An isoleucine lay at the centre of the site, offering both its backbone and its side chain to the binder. It belonged to a strand of the target, a DUF2642 domain-containing protein from Paenibacillus, and the binder was a 125-residue nanobody. Every structure and binding outcome here was computed, with no affinity measurement behind it.

Target sequence: MNAMLSGKYQSARRSIRILSARIELLEHRVEHLEETVQANILPLPLTRERLHSLVGTSLTVQAFDRKIQGILLSVQPDFLELMDQEGRRVIIPAERITAIDPE

Starting nanobody: DVQLVESGGGLVQPGGSLRLSCAASGRPVSDLGMGWFRQAPGKAREFVVAIFDRVTANDAVSLEGRFTISRDNAKNTVYLQINSLRPEDTAVYYCASQRSPGGYMRLDADGWDYWGQGTLVTVSS

The two are predicted to dock like this:
């Protein structure tokens, strides 16, 4: 094999390893930031305080492409619990909530 | 379709610990709501704990911190860790799954599509 070609191949392989490690580090940091943002957005201290005051009242929660109407039973750091119109308990992960309408 | 097989039940002393396993097939557990129910002699089947996405939900029993659900996606298995066992924990424990495409999970027994055969846990003094 040509020695000059082998040297370029090894340099490219090293560069790929370095870039791959950087990508993995960046993906890890993005995942951590997304978890931090998620914990602060829907379970925001102010938003959670408002939701706690609504326990026992009827509201509508939008979870992705679905709406769930029911009585708010509890507010947890990472989910809401409702009793739906048929008296069934349901859990809605905070990550899936896109809107909350108190009325 | 999903098939669920529980294991790990048995006879334990009060204050002991036990880990139940639920091996799933047919669909990845990461795509499902997975949960544990139990039925004590002469009582209705009751919800214990569930996992959906990265969220865990539990009933009043879990307020004591004795019941923990975990999930191993590589083995397609969920676990129930039971600590500080008491005689009232004696029951048949059932693993269950529900499809979760709608963004929420039902906790009532009728909302669960597939059930295992159950594993008996006996806590004797």
């Amino acid at each position: 094999m040509n020695a000059m070609l082998s040297g370029k191949y090894q340099s490219a392989r090293r560069s790929i390893r370095i870039l791959s490690a950087r990508i993995e580090l960046l993906e890890h940091r993005v995942e951590h930031l997304e978890e931090t943002v998620q914990a602060n957005i829907l379970p925001l201290p102010l938003t959670r305080e408002r939701l706690h005051s609504l326990v026992g009242t009827s509201l509508t929660v939008q979870a992705f492409d679905r709406k769930i109407q029911g009585i708010l039973l509890s507010v947890q750091p990472d989910f809401l619990e409702l009793m739906d119109q048929e008296g069934r308990r349901v859990i809605i992960p905070a990550e899936r909530i896109t809107a909350i309408d108190p009325e | 379709d999903v098939q669920l097989v529980e294991s790990g039940g048995g006879l334990v002393q009060p204050g002991g610990s036990l880990r139940l396993s639920c091996a799933a097939s047919g669909r990845p557990v990461s795509d499902l709501g997975m949960g544990w129910f139990r039925q004590a002699p002469g009582k209705a089947r009751e919800f214990v704990v569930a996992i959906f996405d990265r969220v865990t939900a539990n009933d009043a029993v879990s307020l004591e911190g004795r019941f923990t659900i975990s999930r191993d996606n590589a083995k397609n298995t969920v676990y129930l860790q039971i600590n500080s066992l008491r005689p009232e924990d004696t029951a048949v424990y059932y693993c269950a799954s529900q499809r979760s495409p709608g963004g929420y999970m039902r906790l009532d027994a009728d909302g669960w599509d597939y059930w295992g055969q159950g594993t008996l846990v006996t806590v004797s003094s």

Numbering ran sequentially along each chain, not by an antibody scheme. In the starting model, the binder's CDR3 paired with that strand, M105 and L107 making backbone hydrogen bonds to the central target I91 and to target R89, respectively. Binder Y104 rested on target I68, V90 and I92. CDR2 covered target F79 and P93 and reached the charged helix residues E95 and R96. Each candidate was built on the template, the best design so far, and its mutations were kept only if it became the new template.

S100T+R106V was predicted to improve binding. In CDR3, R106 had held a positive charge close to target R88, and valine kept the contact without the charge, which plausibly relieved repulsion. T100 made no lasting contact, where serine had grazed target R96. Binder M105 also settled against target I91, and binder D108 gained a hydrogen bond to the backbone of target R89. Neither mutation was tested alone, and both entered the template.

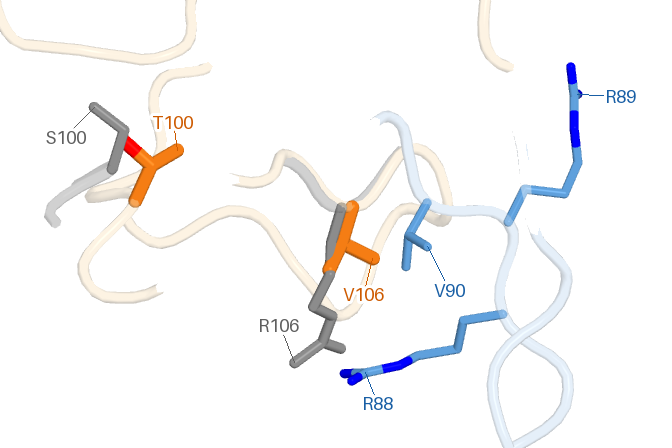
R106V and S100T with target R88, R89 and V90, with old side chains in gray, new ones in orange and target residues in blue. Throughout, dashed lines are the polar contacts of just the one model drawn; the text goes by what most predictions agree on, which may be fewer bonds.

F52Q+G103N gave a far poorer predicted binder. The CDR2 phenylalanine had lain against target P93 and R96, whereas glutamine only brushed R96, and binder V55 lost target D78. In CDR3, N103 reached target F64 and hydrogen-bonded to target R96 and the A63 backbone. These new bonds apparently could not offset the loss of a nonpolar ring, a flexible glycine, or both.

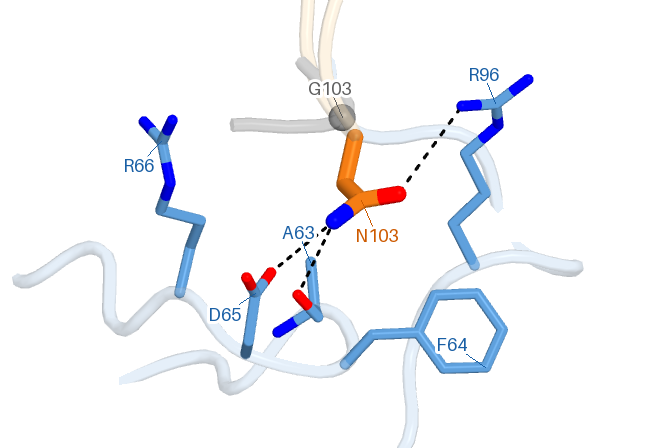
G103N beside target A63, F64 and R96.

With V106L+D108E, the modelled interaction got much weaker. Both longer CDR3 side chains stayed on target R88. L106 added target V90, while E108 leaned on target R89 and kept the hydrogen bond to its backbone. Nothing was visibly lost, so the contacts did not explain the drop.

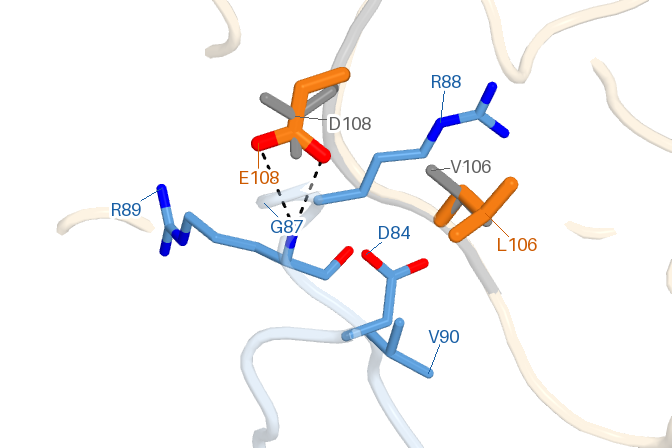
D108E and V106L along target R88, R89 and V90.

P28T+F52L+G103Y was predicted to impair binding. Position 28 in CDR1 had no stable contact before or after. L52 held target P93 but not R96, and Y103 spread onto target F64 and R66. Binder D110 gained a salt bridge to target R88, while binder D108 lost its bond to the target R89 backbone. A bulky ring in place of glycine may have shifted CDR3, though the effects could not be separated.

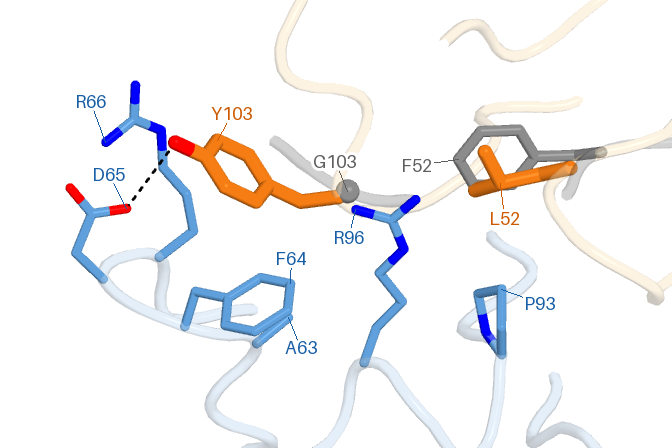
G103Y and F52L with target F64, R66, P93 and R96.

G102P+L107G made a much poorer predicted binder. No reliable placement on the target emerged, so only the old contacts could be read. G102 had skimmed target R66, and L107 had covered target R89 and I91. Glycine at 107 removed that cover and probably loosened the strand pairing, while proline may have restricted the loop.

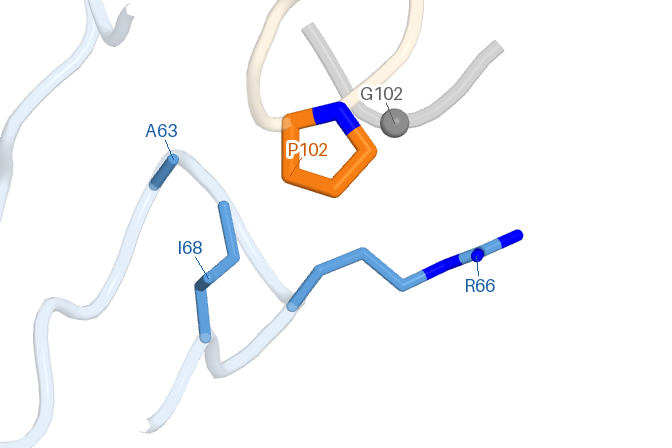
G102P with target A63, R66 and I68.

D53L+V106G+D108E greatly weakened the modelled interaction. In CDR2, L53 lay against target P93, E95 and R96 but could not replace the aspartate's salt bridge to R96. G106 gave up the valine's hold on target R88, and E108 touched R88 without bonding to the target R89 backbone. Binder F52 also lost target R96, and binder M105 its packing against target I91. With losses in both loops, no single mutation could be blamed.

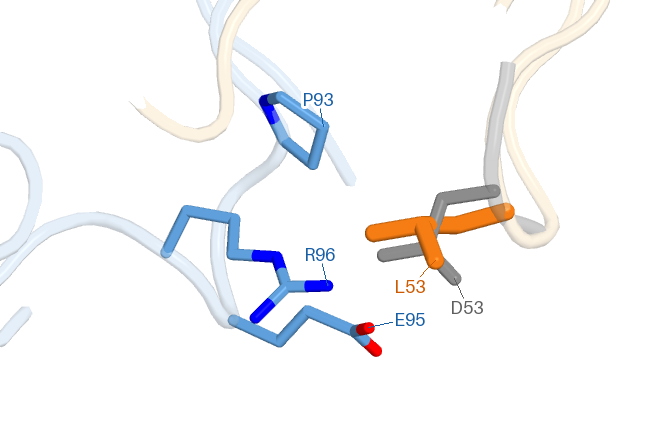
D53L facing target P93, E95 and R96.

The R54F+Y104H candidate was a poorer predicted binder. R54 in CDR2 had formed a salt bridge with target E95, and phenylalanine hardly reached that residue or target D78. H104 kept the tyrosine's partners, target I68, V90 and I92. The cost may have come from the missing charge pair, or from setting a smaller, more polar ring on an aliphatic patch.

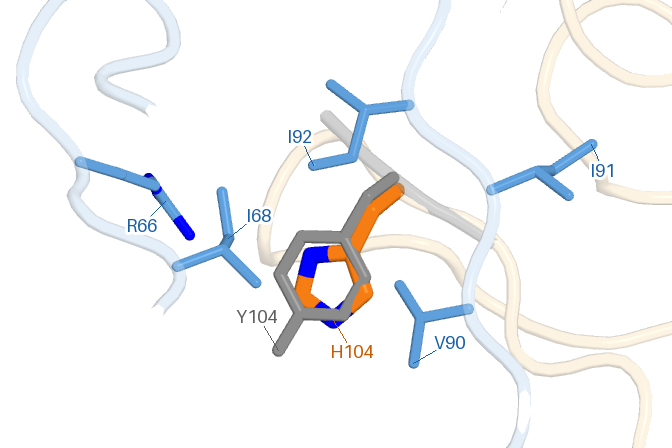
Y104H over target I68, V90 and I92.

A57I+L107F+D108S was predicted to impair binding severely. The complex could not be modelled with confidence. In the template, A57 of CDR2 and L107 of CDR3 both met target I91, so enlarging them together may have crowded it. Serine also shortened the side chain at 108, which had reached the backbone of target R89.

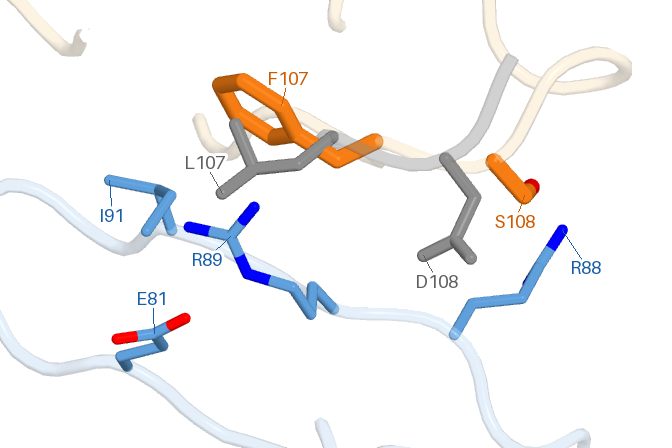
L107F and D108S with target R88, R89 and I91.

After R54P+G103L, the modelled interaction was weaker. P54 touched target E95 but had no charge to pair with it, and neighbouring binder D53 exchanged its salt bridge to target R96 for a backbone hydrogen bond. L103 found target A63 and F64. That added packing, and the end of the like-charge contact between D53 and target E95, seemed too little to compensate.

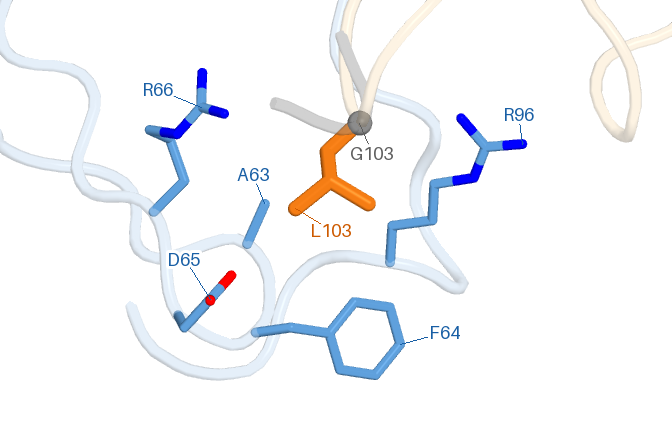
G103L next to target A63, F64 and R96.

G102A+Y104F produced a poorer predicted binder. A102 sat more fully against target R66 than glycine had, and F104 still covered target I68, V90 and I92, but binder M105 stopped packing against target I91. Either the added methyl or the missing hydroxyl could have nudged CDR3, and the contacts did not show which.

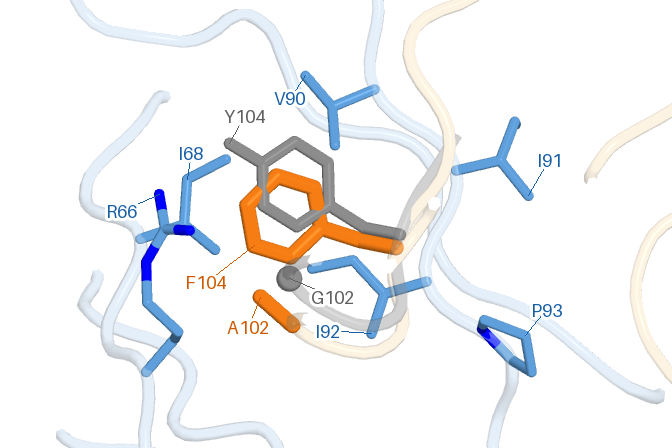
Y104F and G102A with target R66, I68, V90 and I92.

R54Y+G102E was expected to impair binding. E102 formed a new salt bridge to target R66, while Y54 surrendered the one to target E95 and only grazed the surface. As with phenylalanine, an aromatic ring at 54 found little to lie on, and a charge pair gained in CDR3 did not appear to make up for the one lost in CDR2.

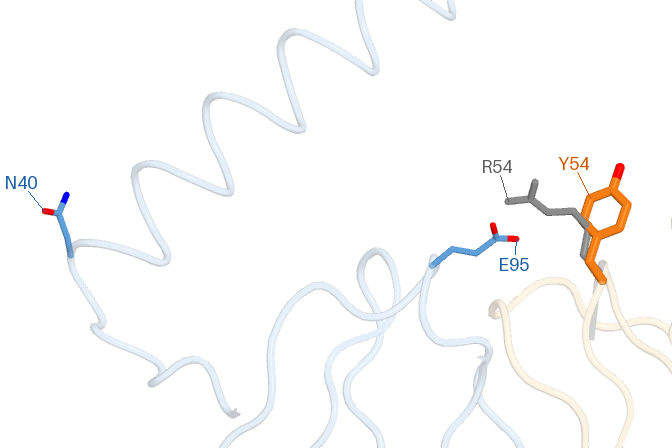
R54Y with target N40 and E95.

D53T+G102R weakened the modelled interaction. Threonine removed a negative charge near target E95, but also the salt bridge to target R96, and binder F52 slipped off R96 too. R102 lay against target R66, bringing positive charges together. Either electrostatic change could account for the result.

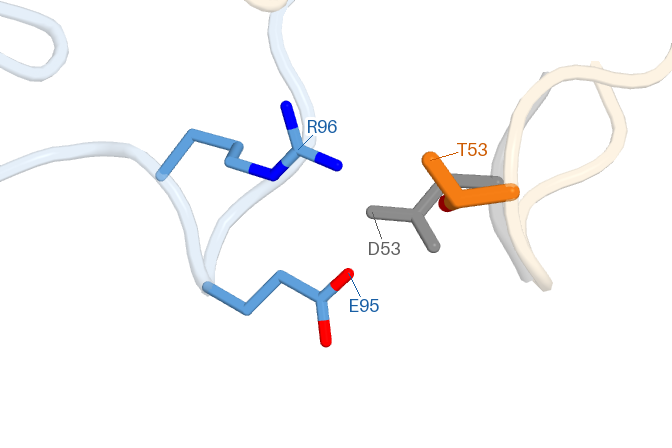
D53T near target E95 and R96.

A57V+G111S was a better predicted binder. Alanine at 57 had reached only target I91, whereas valine spanned I91 and F79, plausibly filling the nonpolar surface more completely. S111 in CDR3 came into light contact with target R88, and binder F52 lost target R96. The valine offered the more obvious explanation, but it was not tested alone. This candidate became the template.

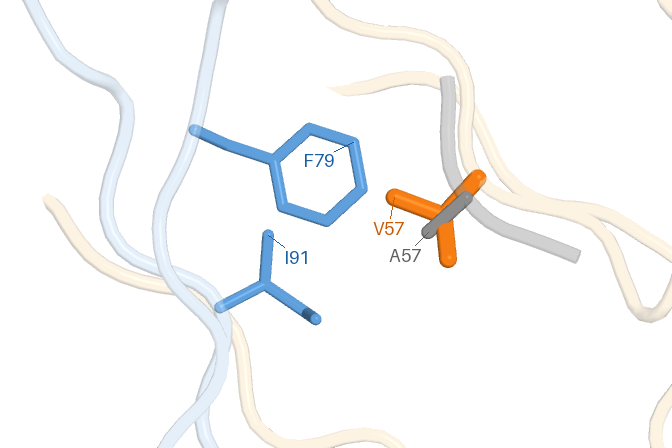
A57V against target F79 and I91.

G102L+M105L left predicted binding about the same. L102 rested on target R66, which glycine had scarcely met. L105 kept the backbone hydrogen bond to target I91 but lost the methionine's packing there. A small gain and a small loss may have cancelled, and the template stayed as it was.

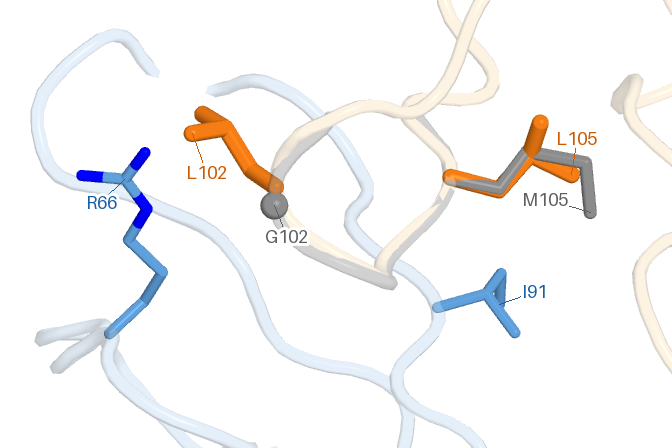
M105L and G102L with target R66 and I91.

For G102W+D108Q, the modelled interaction got weaker. W102 leaned on target R66, much as leucine had. Q108 remained on target R88 but lost the hydrogen bond to the target R89 backbone, along with a negative charge suited to those arginines. That loss was a plausible cause, though the bulk of tryptophan could also have mattered.

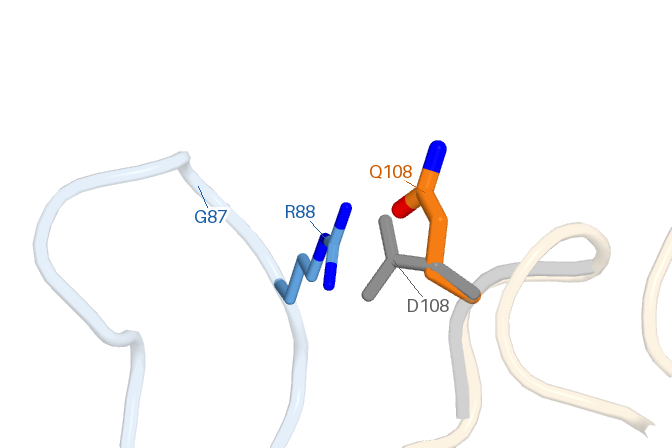
D108Q near target G87 and R88, with the old binder laid onto the new pose.

F52L+P101G+D108E was predicted to improve binding. L52 contacted target P93 and R96, where the template's phenylalanine reached only P93. E108 preserved the aspartate's contacts with target R88 and the R89 backbone. Position 101 moved its faint contact from target R66 to R96, and binder Y104 gained a hydrogen bond to target R66, perhaps because glycine let CDR3 relax. F52L and D108E had each appeared in poorer candidates, so their value may have depended on the residues around them. All three mutations entered the template.

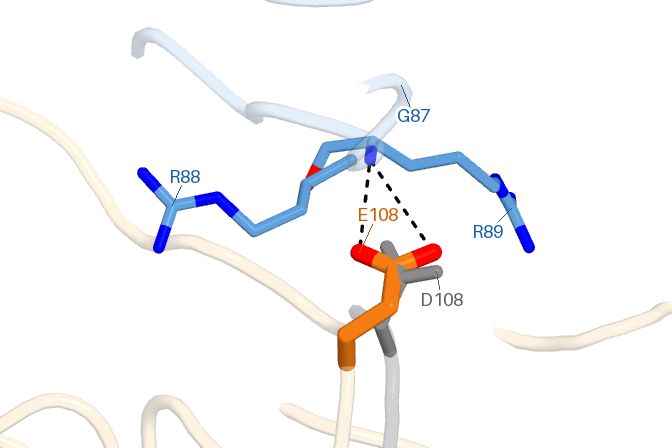
D108E beside target G87, R88 and R89.

L52R+L107G yielded a far poorer predicted binder. No dependable bound arrangement was found. Arginine put a positive charge where leucine had touched target P93 and R96, inviting repulsion, and glycine again removed the side chain that covered target R89 and I91. Both candidates containing L107G ended this way, which pointed to that leucine without isolating it.

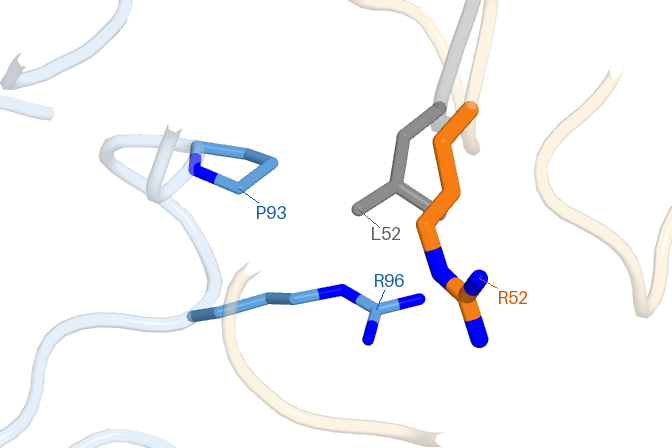
L52R with target P93 and R96.

The best design overall carried F52L+A57V+S100T+P101G+R106V+D108E+G111S. It was a far better predicted binder than the starting nanobody, and its interface was modelled with confidence.

Final nanobody: DVQLVESGGGLVQPGGSLRLSCAASGRPVSDLGMGWFRQAPGKAREFVVAILDRVTVNDAVSLEGRFTISRDNAKNTVYLQINSLRPEDTAVYYCASQRTGGGYMVLEADSWDYWGQGTLVTVSS

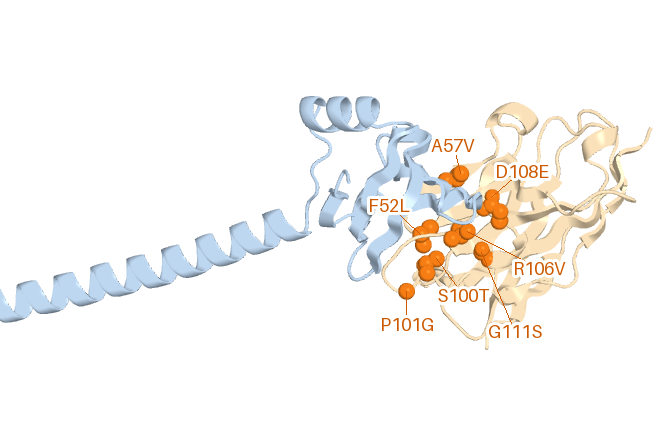
The whole final complex, with the target in pale blue, the binder in pale orange and side chains that differ from the start as orange spheres.

Against this target, the predictions favored a CDR3 paired backbone to backbone with target R89 and I91 through binder L107 and M105. They favored leucine at 107, and tyrosine at 104 to cover target I68, V90 and I92 while hydrogen-bonding to target R66. Around target R88, the preferred binder set was a compact, uncharged valine at 106, an acid at 108 and a hydrogen-bonding serine at 111. Binder positions 101 to 103 ended as glycines, and T100 and G103 made backbone hydrogen bonds to target R96.

In CDR2, the predictions favored moderately sized nonpolar side chains at 52, 55 and 57 over target F79, I91 and P93, with binder D53 paired to target R96. Binder R54 was retained, as every candidate replacing it was poorer, although its salt bridge to target E95 did not appear in the final interface.

Because mutations always came in groups, the things to avoid remained inferences. The predictions went against glycine or added bulk at binder 107, polar side chains at 52, larger residues at 103, loss of the acid at 53 or 108, and positive charges beside the target's arginines. Extra contacts from binder 102 or 103 never came with better predicted binding.